Arsenate reductase is a bacterial enzyme that reduces arsenate to arsenite. The site considered here is formed by several of its strands, together with neighbouring helices and loops.

Target sequence: MNVLFLCTGNSCRSVLAEATFNHLALAGWRAMSAGSHPAGYVHPRALALLAREGISTEGYFSKSWDGLPQTPDIVVTVCSNAAGETCPAWLGNVMRTHWGVDDPAHATGSDAEIDAAFVTAYQTLRARMKLFWRCR

Starting sequence of the 78-residue minibinder: MSEERKKELRQKAKEFLEKYGGDGIYGASFDNDDDAVEFARSAKEINKESGKNKKLLALIDFPEKPGEKLILIVKIRQ

The predicted pose of the binder on its target:
Amino acid sequence: MNVLFLCTGNSCRSVLAEATFNHLALAGWRAMSAGSHPAGYVHPRALALLAREGISTEGYFSKSWDGLPQTPDIVVTVCSNAAGETCPAWLGNVMRTHWGVDDPAHATGSDAEIDAAFVTAYQTLRARMKLFWRCR
Amino acid sequence: MSEERKKELRQKAKEFLEKYGGDGIYGASFDNDDDAVEFARSAKEINKESGKNKKLLALIDFPEKPGEKLILIVKIRQ
């Protein structure tokens, strides 16, 4: 079973989701991530957070949804509709759902406040993955 | 969760499978994540007990706005 975490830039939320999902995944499950307009880099605060949580950062990079190595069975969009973002639309015939999370890359304030936004996004996505496994 | 609420959610799952038991993608709405999880778990248990052993995949769609309900998306396949 292949899960695609999809957002616009594939630099923060979708990478956090991909790496965390693969860290927690049961046998036979793998996550991918992509963007409709890839940023071309992974946000340093996202990488630092994953490292602090003991989650591998190897092999994660910002990439286009074109030319994915495998066709997804499930697509999960992580853009925030409440923040006025327009999520990329995956047109394939797959099961899809939405786990909208505010983009911590747009957070403002002190370094501590910005870091807390990344922690909040990560904790939200991790909690939703635990619920996903409980539904299994 | 109380045993009474678990029984309610199990009954709702039974009725859901009786109504929507064919191949397809179906939805149910809930006020909270614990109810959605209990419904999904009950649906899988009922499916196993029936001996039909259909493939059930359940996903939660999370509302971004206060007051919106959770949607449990259930794919049923032979």

On the target, the site included Ile74, the stretch from Met95 to Gly100, a polar patch around Ser80 and Asn81, and a helix bearing Arg128 to Cys135, followed by the terminal Arg136. The binder faced it mainly with its second helix, its second strand and the loop after that strand. All structures and binding effects described here were computed, not measured. Each design was one edit away from the running best, initially the starting sequence.

Following Phe62→Leu, predicted binding to the target was greatly reduced. In the binder's loop, Phe62 had rested against the target's Trp99, Arg128 and Leu131 and shared a backbone hydrogen bond with His98. With leucine, no reliable binding arrangement emerged, which suggested that a branched side chain could not replace the flat ring.

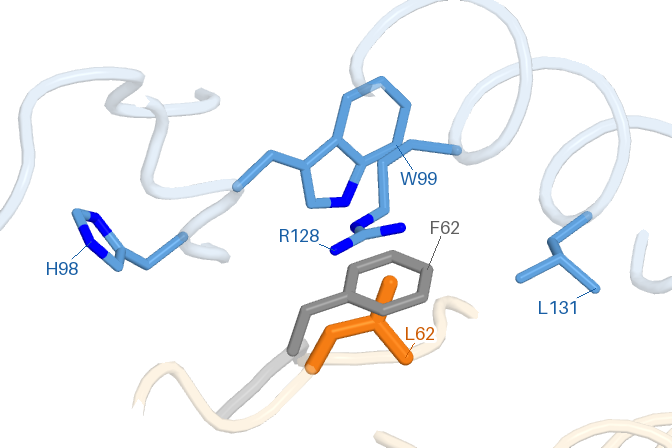
Phe62→Leu beside target His98, Trp99, Arg128 and Leu131, with the old side chain in gray, the new one in orange and target residues in blue. Here and below, any dashes link polar atoms that lie close in one sampled model; some don't hold up in repeat predictions, and the text doesn't count them.

Under Lys44→Trp, the modelled interface became neither noticeably stronger nor weaker. From the second helix, lysine had touched target Arg136 and hydrogen-bonded to the backbone of Cys135 and Arg136. Tryptophan made no lasting contact, although binder Leu57 gained one with target Trp29, perhaps offsetting the loss. Lysine stayed.

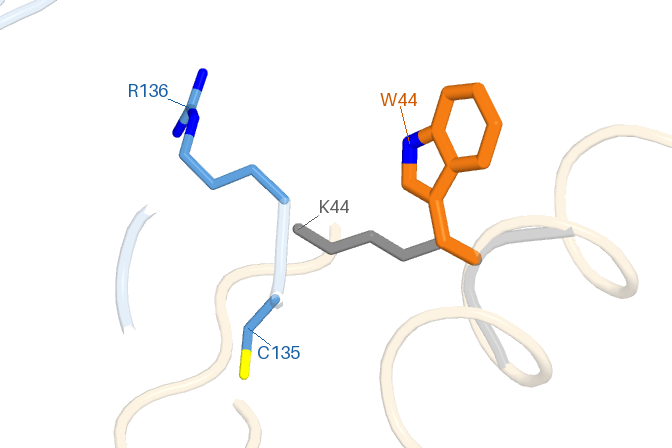
Lys44→Trp with target Cys135 and Arg136.

Predicted affinity following Val37→Trp, with the running best as reference, decreased sharply. This second-helix position traded contact with target Arg134 and Cys135 for Phe132, and the binder shifted. Its Ala40 lost Cys135, while its Lys44 lost the bond to Cys135 and the packing against Arg136. The indole was probably too bulky for the space valine had occupied.

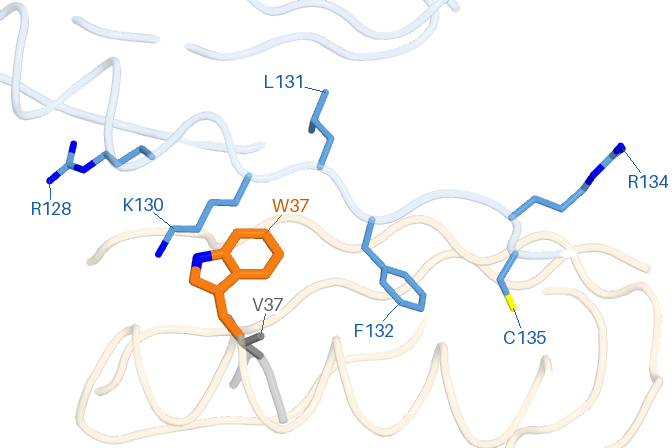
Val37→Trp with target residues including Phe132, Arg134 and Cys135.

Computed affinity after Ala40→Phe improved, and this design became the running best. Both side chains reached from the second helix to target Cys135, but the larger ring plausibly covered it more fully. Binder Ala58 also gained a backbone hydrogen bond to target Arg136. The improvement came even though binder Val37 and Lys44 lost their contacts with Cys135, and Lys44 no longer lay against Arg136.

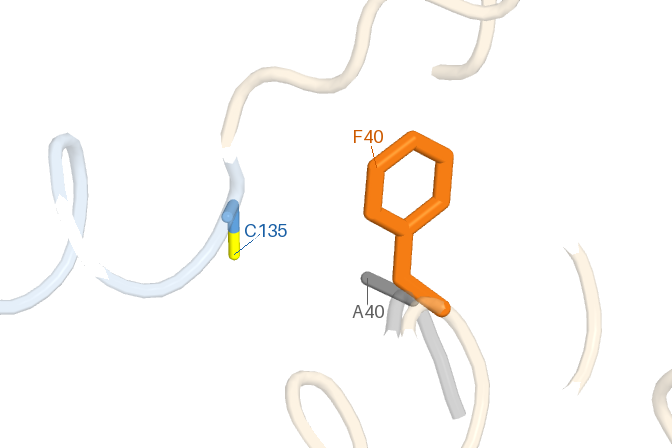
Ala40→Phe with target Cys135.

Consider Leu59→Phe. Relative to the running best, expected affinity was lowered greatly. On the second strand, both residues met target Ile74, Met95, Thr97 and Phe132, and binder Leu57 even gained target Trp29. The contacts alone did not explain the loss, though a rigid ring may have crowded this mostly nonpolar patch.

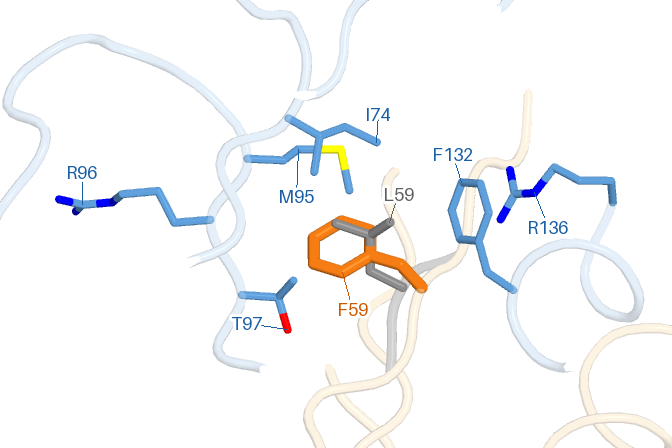
Leu59→Phe with target Ile74, Met95, Thr97 and Phe132.

The Phe62→Met variant was predicted to bind much worse. The loop's contacts with target His98, Trp99, Arg128 and Leu131 gave way to a complex that could not be modelled with confidence. Methionine is hydrophobic, like leucine, so hydrophobicity without a ring appeared insufficient here.

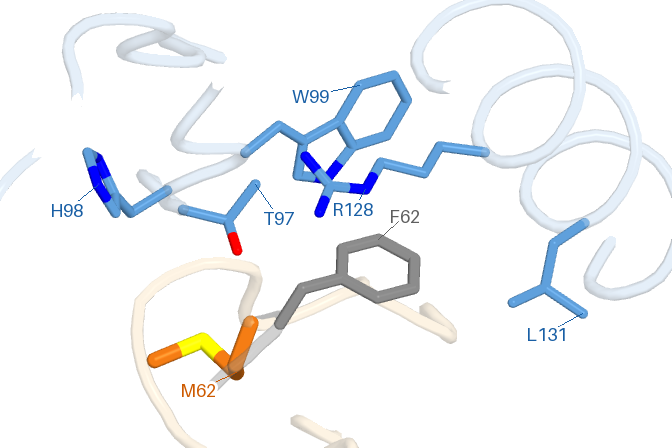
Phe62→Met laid onto the earlier design's pose, with target His98, Trp99, Arg128 and Leu131.

Following Phe62→Tyr, computed binding was reduced. Tyrosine preserved the backbone bond to target His98 and the contacts with Trp99, Arg128 and Leu131, so no lost interaction accounted for the result. Keeping the ring seemed to limit the damage, while the added hydroxyl may have been costly to bury.

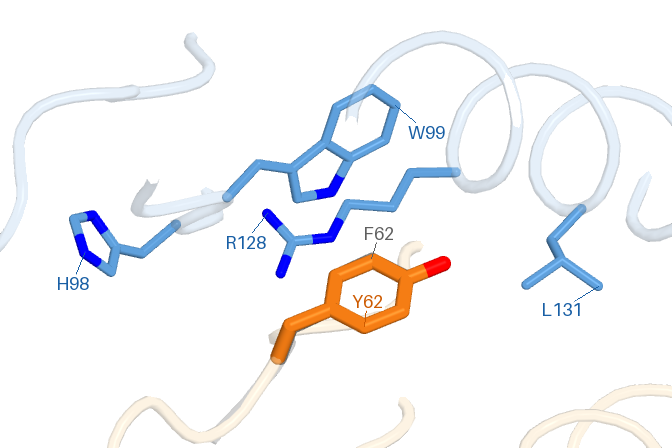
Phe62→Tyr with target His98, Trp99, Arg128 and Leu131.

Under Lys44→Met, the predicted interface became far weaker. Lysine had still donated a hydrogen bond to the backbone of target Arg136, which methionine's side chain cannot do, and the variant had no dependable placement. Yet tryptophan had been tolerated here before Phe40 was introduced, so the missing bond was at most a partial explanation, and its importance may have depended on the neighbours.

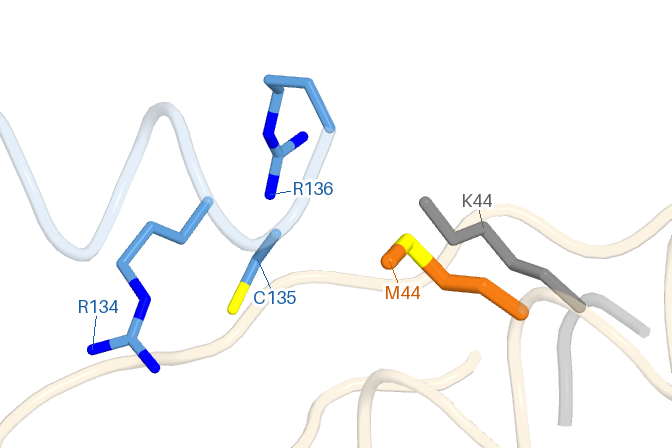
Lys44→Met laid onto the earlier design's pose, with target Arg134, Cys135 and Arg136.

Modelled affinity following Asp33→Glu decreased steeply against the running best. Either acid, on the second helix, touched target Leu131. The edit kept the charge and added only a methylene group, and the contacts left so large a penalty unexplained.

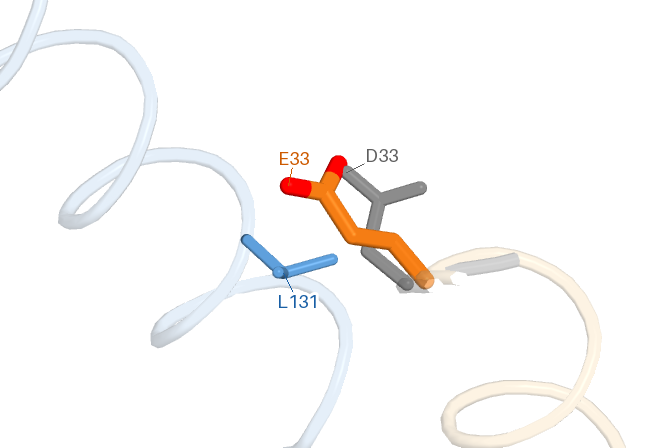
Asp33→Glu with target Leu131.

Expected affinity after Leu59→Val improved, and valine joined Phe40 in the running best. The smaller residue still reached target Ile74, Met95, Thr97 and Phe132. Along the same strand, binder Leu57 gained contact with target Trp29 and Ile74, and binder Asp61 with target His98. Valine is compact and favors strands, so it may have let this segment settle closer, consistent with the poor result for bulky phenylalanine.

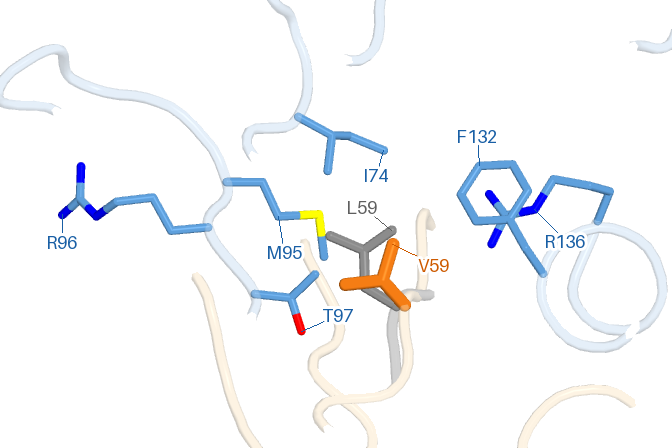
Leu59→Val with target Ile74, Met95, Thr97 and Phe132.

Consider Glu64→Leu. Relative to the running best, predicted affinity was lowered. The loop glutamate had hydrogen-bonded to target Ser80 and His98 and to the backbone of Asn81 and Ala82, whereas leucine only grazed Asn81 and His98. Binder Val59 also lost target Ile74, and binder Asp61 its backbone bond to Thr97. This polar patch apparently called for a hydrogen-bond acceptor.

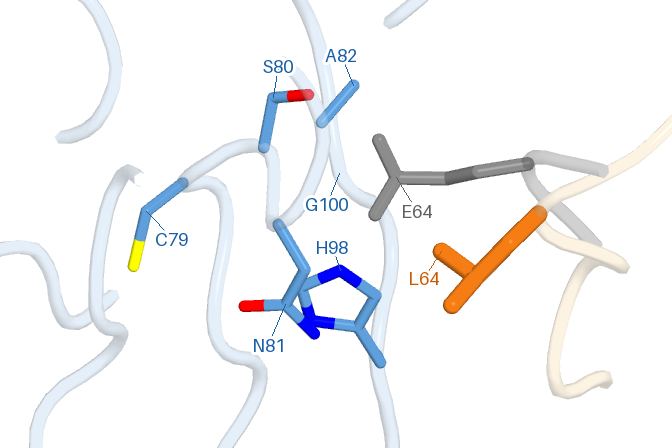
Glu64→Leu with target Ser80, Asn81, Ala82 and His98.

The Phe62→Tyr variant, this time made with Val59 present, was again expected to bind worse. The ring kept its own contacts, but binder Ile60 parted from target Leu131, and binder Asp61 from target His98. A penalty in both backgrounds strengthened the inference that the hydroxyl fitted poorly.

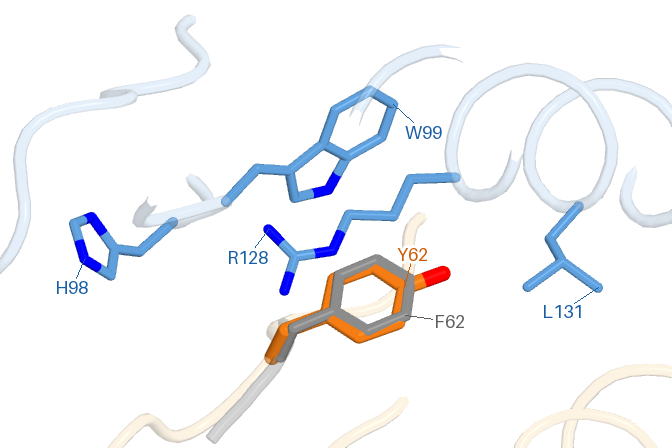
Phe62→Tyr beside target His98, Trp99, Arg128 and Leu131.

Following Phe62→Gly, modelled binding was severely reduced. Without a side chain, this position made only a backbone hydrogen bond to target Arg128. Binder Ile60 lost its backbone bonds to target Thr97 and Trp99, as did Asp61 to Thr97. New contacts from binder Ile25 to Met95 and from Asp61 to Thr97 did not compensate. The ring probably helped hold the adjoining strand in place.

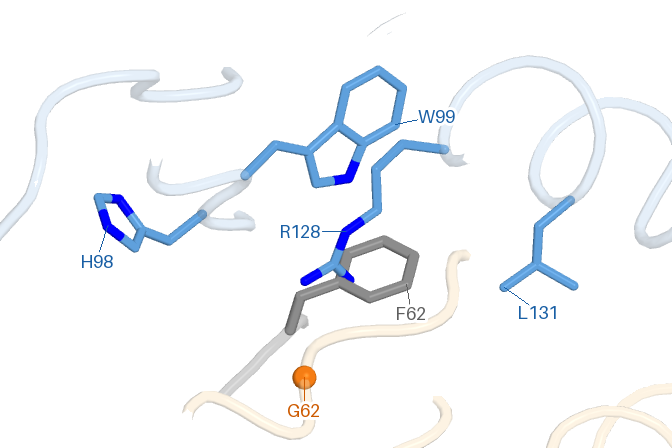
Phe62→Gly with target His98, Trp99, Arg128 and Leu131.

Under Ile60→Pro, the computed interface became stronger, and the edit was carried forward. This second-strand position kept its backbone bonds to target Thr97 and Trp99 and extended its packing from Leu131 to Trp99 and Phe132 as well. Binder Glu64 and Leu70 came to rest against target His98 and Leu131, respectively, although Asp61 lost its backbone bond to Thr97. Proline often disrupts strands because it lacks an amide hydrogen, but its carbonyl still accepts hydrogen bonds, and here its rigid ring seemed to suit the aromatic surroundings.

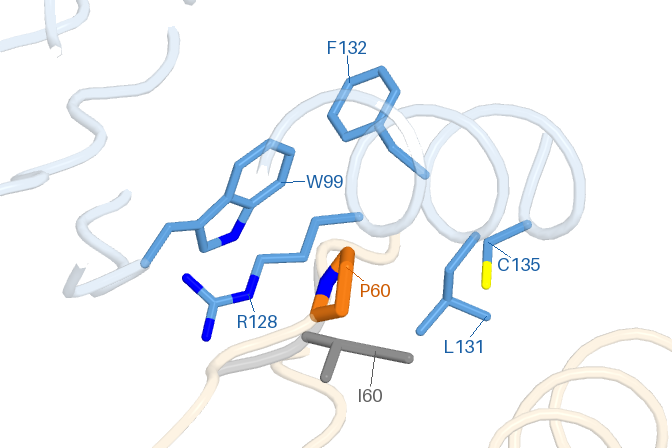
Ile60→Pro with target Trp99, Leu131 and Phe132.

Predicted affinity following Gly27→Ser was maintained at about the level of the running best. Neither residue, on the binder's first strand, was in sustained contact with the target, which probably explained the indifference. Glycine was retained.

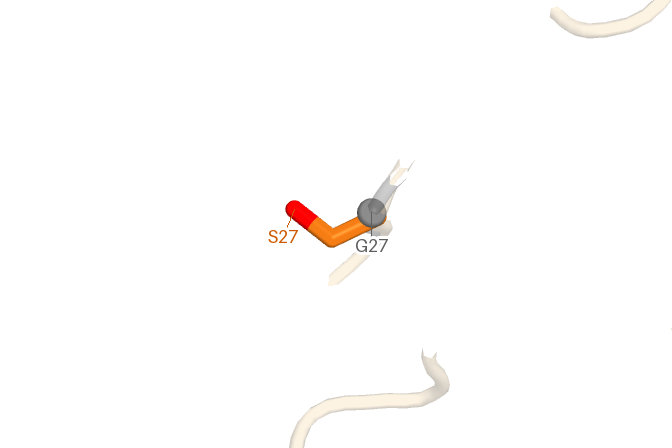
Gly27→Ser, with no target residue near enough to be drawn.

Computed affinity after Val59→Asn was reduced. Asparagine formed a hydrogen bond to target Thr97 but lost Met95. Binder Leu57 gained target Met1, while neighbouring Pro60 lost its bond to Thr97 and its packing against Trp99 and Phe132. The new bond apparently did not repay the cost of putting an amide in a largely nonpolar patch.

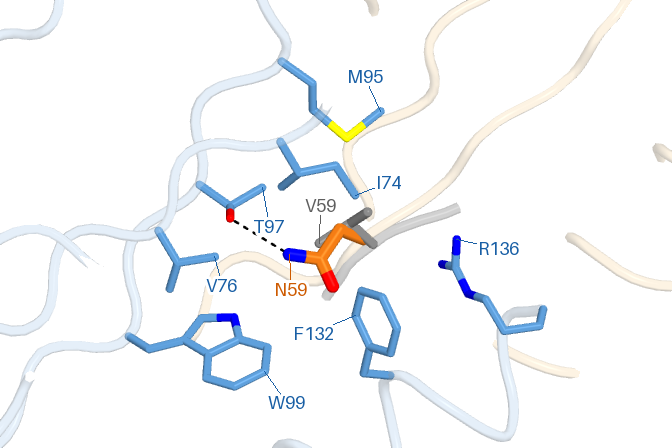
Val59→Asn with target Ile74, Met95, Thr97 and Phe132.

Consider Asp34→Glu. Relative to the running best, expected affinity was neither appreciably raised nor lowered. Both acids formed a salt bridge from the second helix to target Arg134, which suggested that this pairing could accommodate either length. Aspartate stayed.

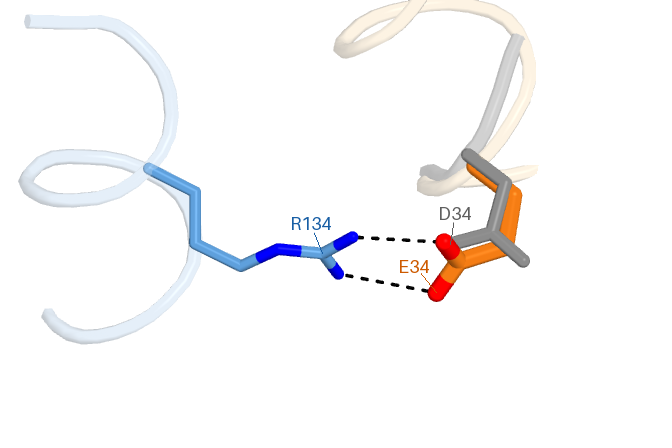
Asp34→Glu with target Arg134.

The Leu57→Phe variant was predicted to bind about the same. On the second strand, leucine had touched target Trp29 and Met95, and phenylalanine added Met1, Ile74 and Arg136. However, binder Val59 lost Ile74 and binder Asp61 stopped leaning on His98, so gains and losses may have cancelled. The edit was not kept.

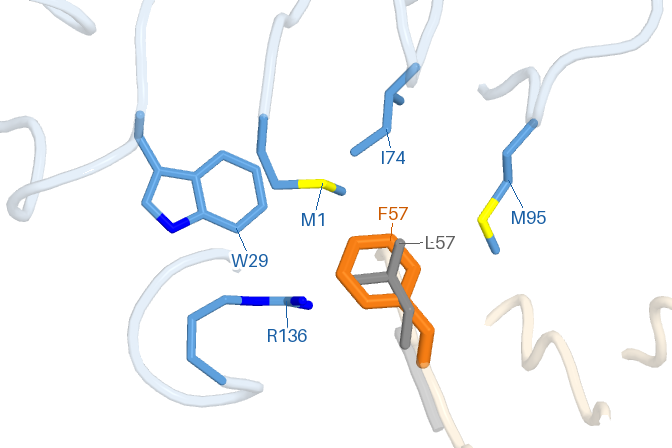
Leu57→Phe with target Met1, Trp29, Ile74, Met95 and Arg136.

Following Asp61→Tyr, modelled binding was essentially unaltered. At the end of the second strand, aspartate had hydrogen-bonded to target Thr97 and the backbone of His98. Tyrosine lay against both residues without those bonds, apparently an even exchange, and was not adopted.

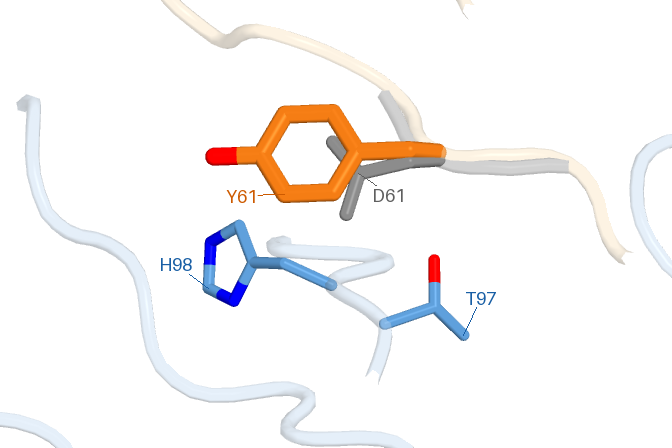
Asp61→Tyr with target Thr97 and His98.

The best design overall carried Ala40→Phe/Leu59→Val/Ile60→Pro. It was predicted to bind far better than the starting design, and its interface was modelled with confidence.

Final sequence: MSEERKKELRQKAKEFLEKYGGDGIYGASFDNDDDAVEFFRSAKEINKESGKNKKLLAVPDFPEKPGEKLILIVKIRQ

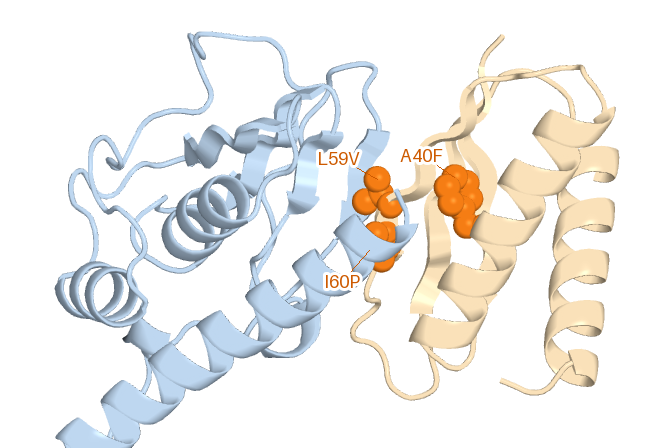
The whole final complex, with the target in pale blue, the binder in pale orange and the side chains that differ from the start as orange spheres.

Taken together, the predictions favored a binder whose second strand and following loop fitted closely along target Met95 to Trp99. Binder position 62 called for phenylalanine, since tyrosine was worse and leucine, methionine and glycine were far worse. Position 59 did best with compact, nonpolar valine, position 60 with proline against target Trp99, Leu131 and Phe132, and position 64 with glutamate bonded to the patch around target Ser80. On the binder's second helix, the predictions favored phenylalanine at 40 over target Cys135, along with valine at 37 and aspartate at 33. Either acid served at 34, and the alternatives tried at 27, 57 and 61 made little difference. The choices to avoid, by these predictions, were a bulky ring at 37 or 59, a polar amide at 59, leucine at 64, glutamate at 33, methionine in place of Lys44 and, most consistently, giving up the plain aromatic ring at 62.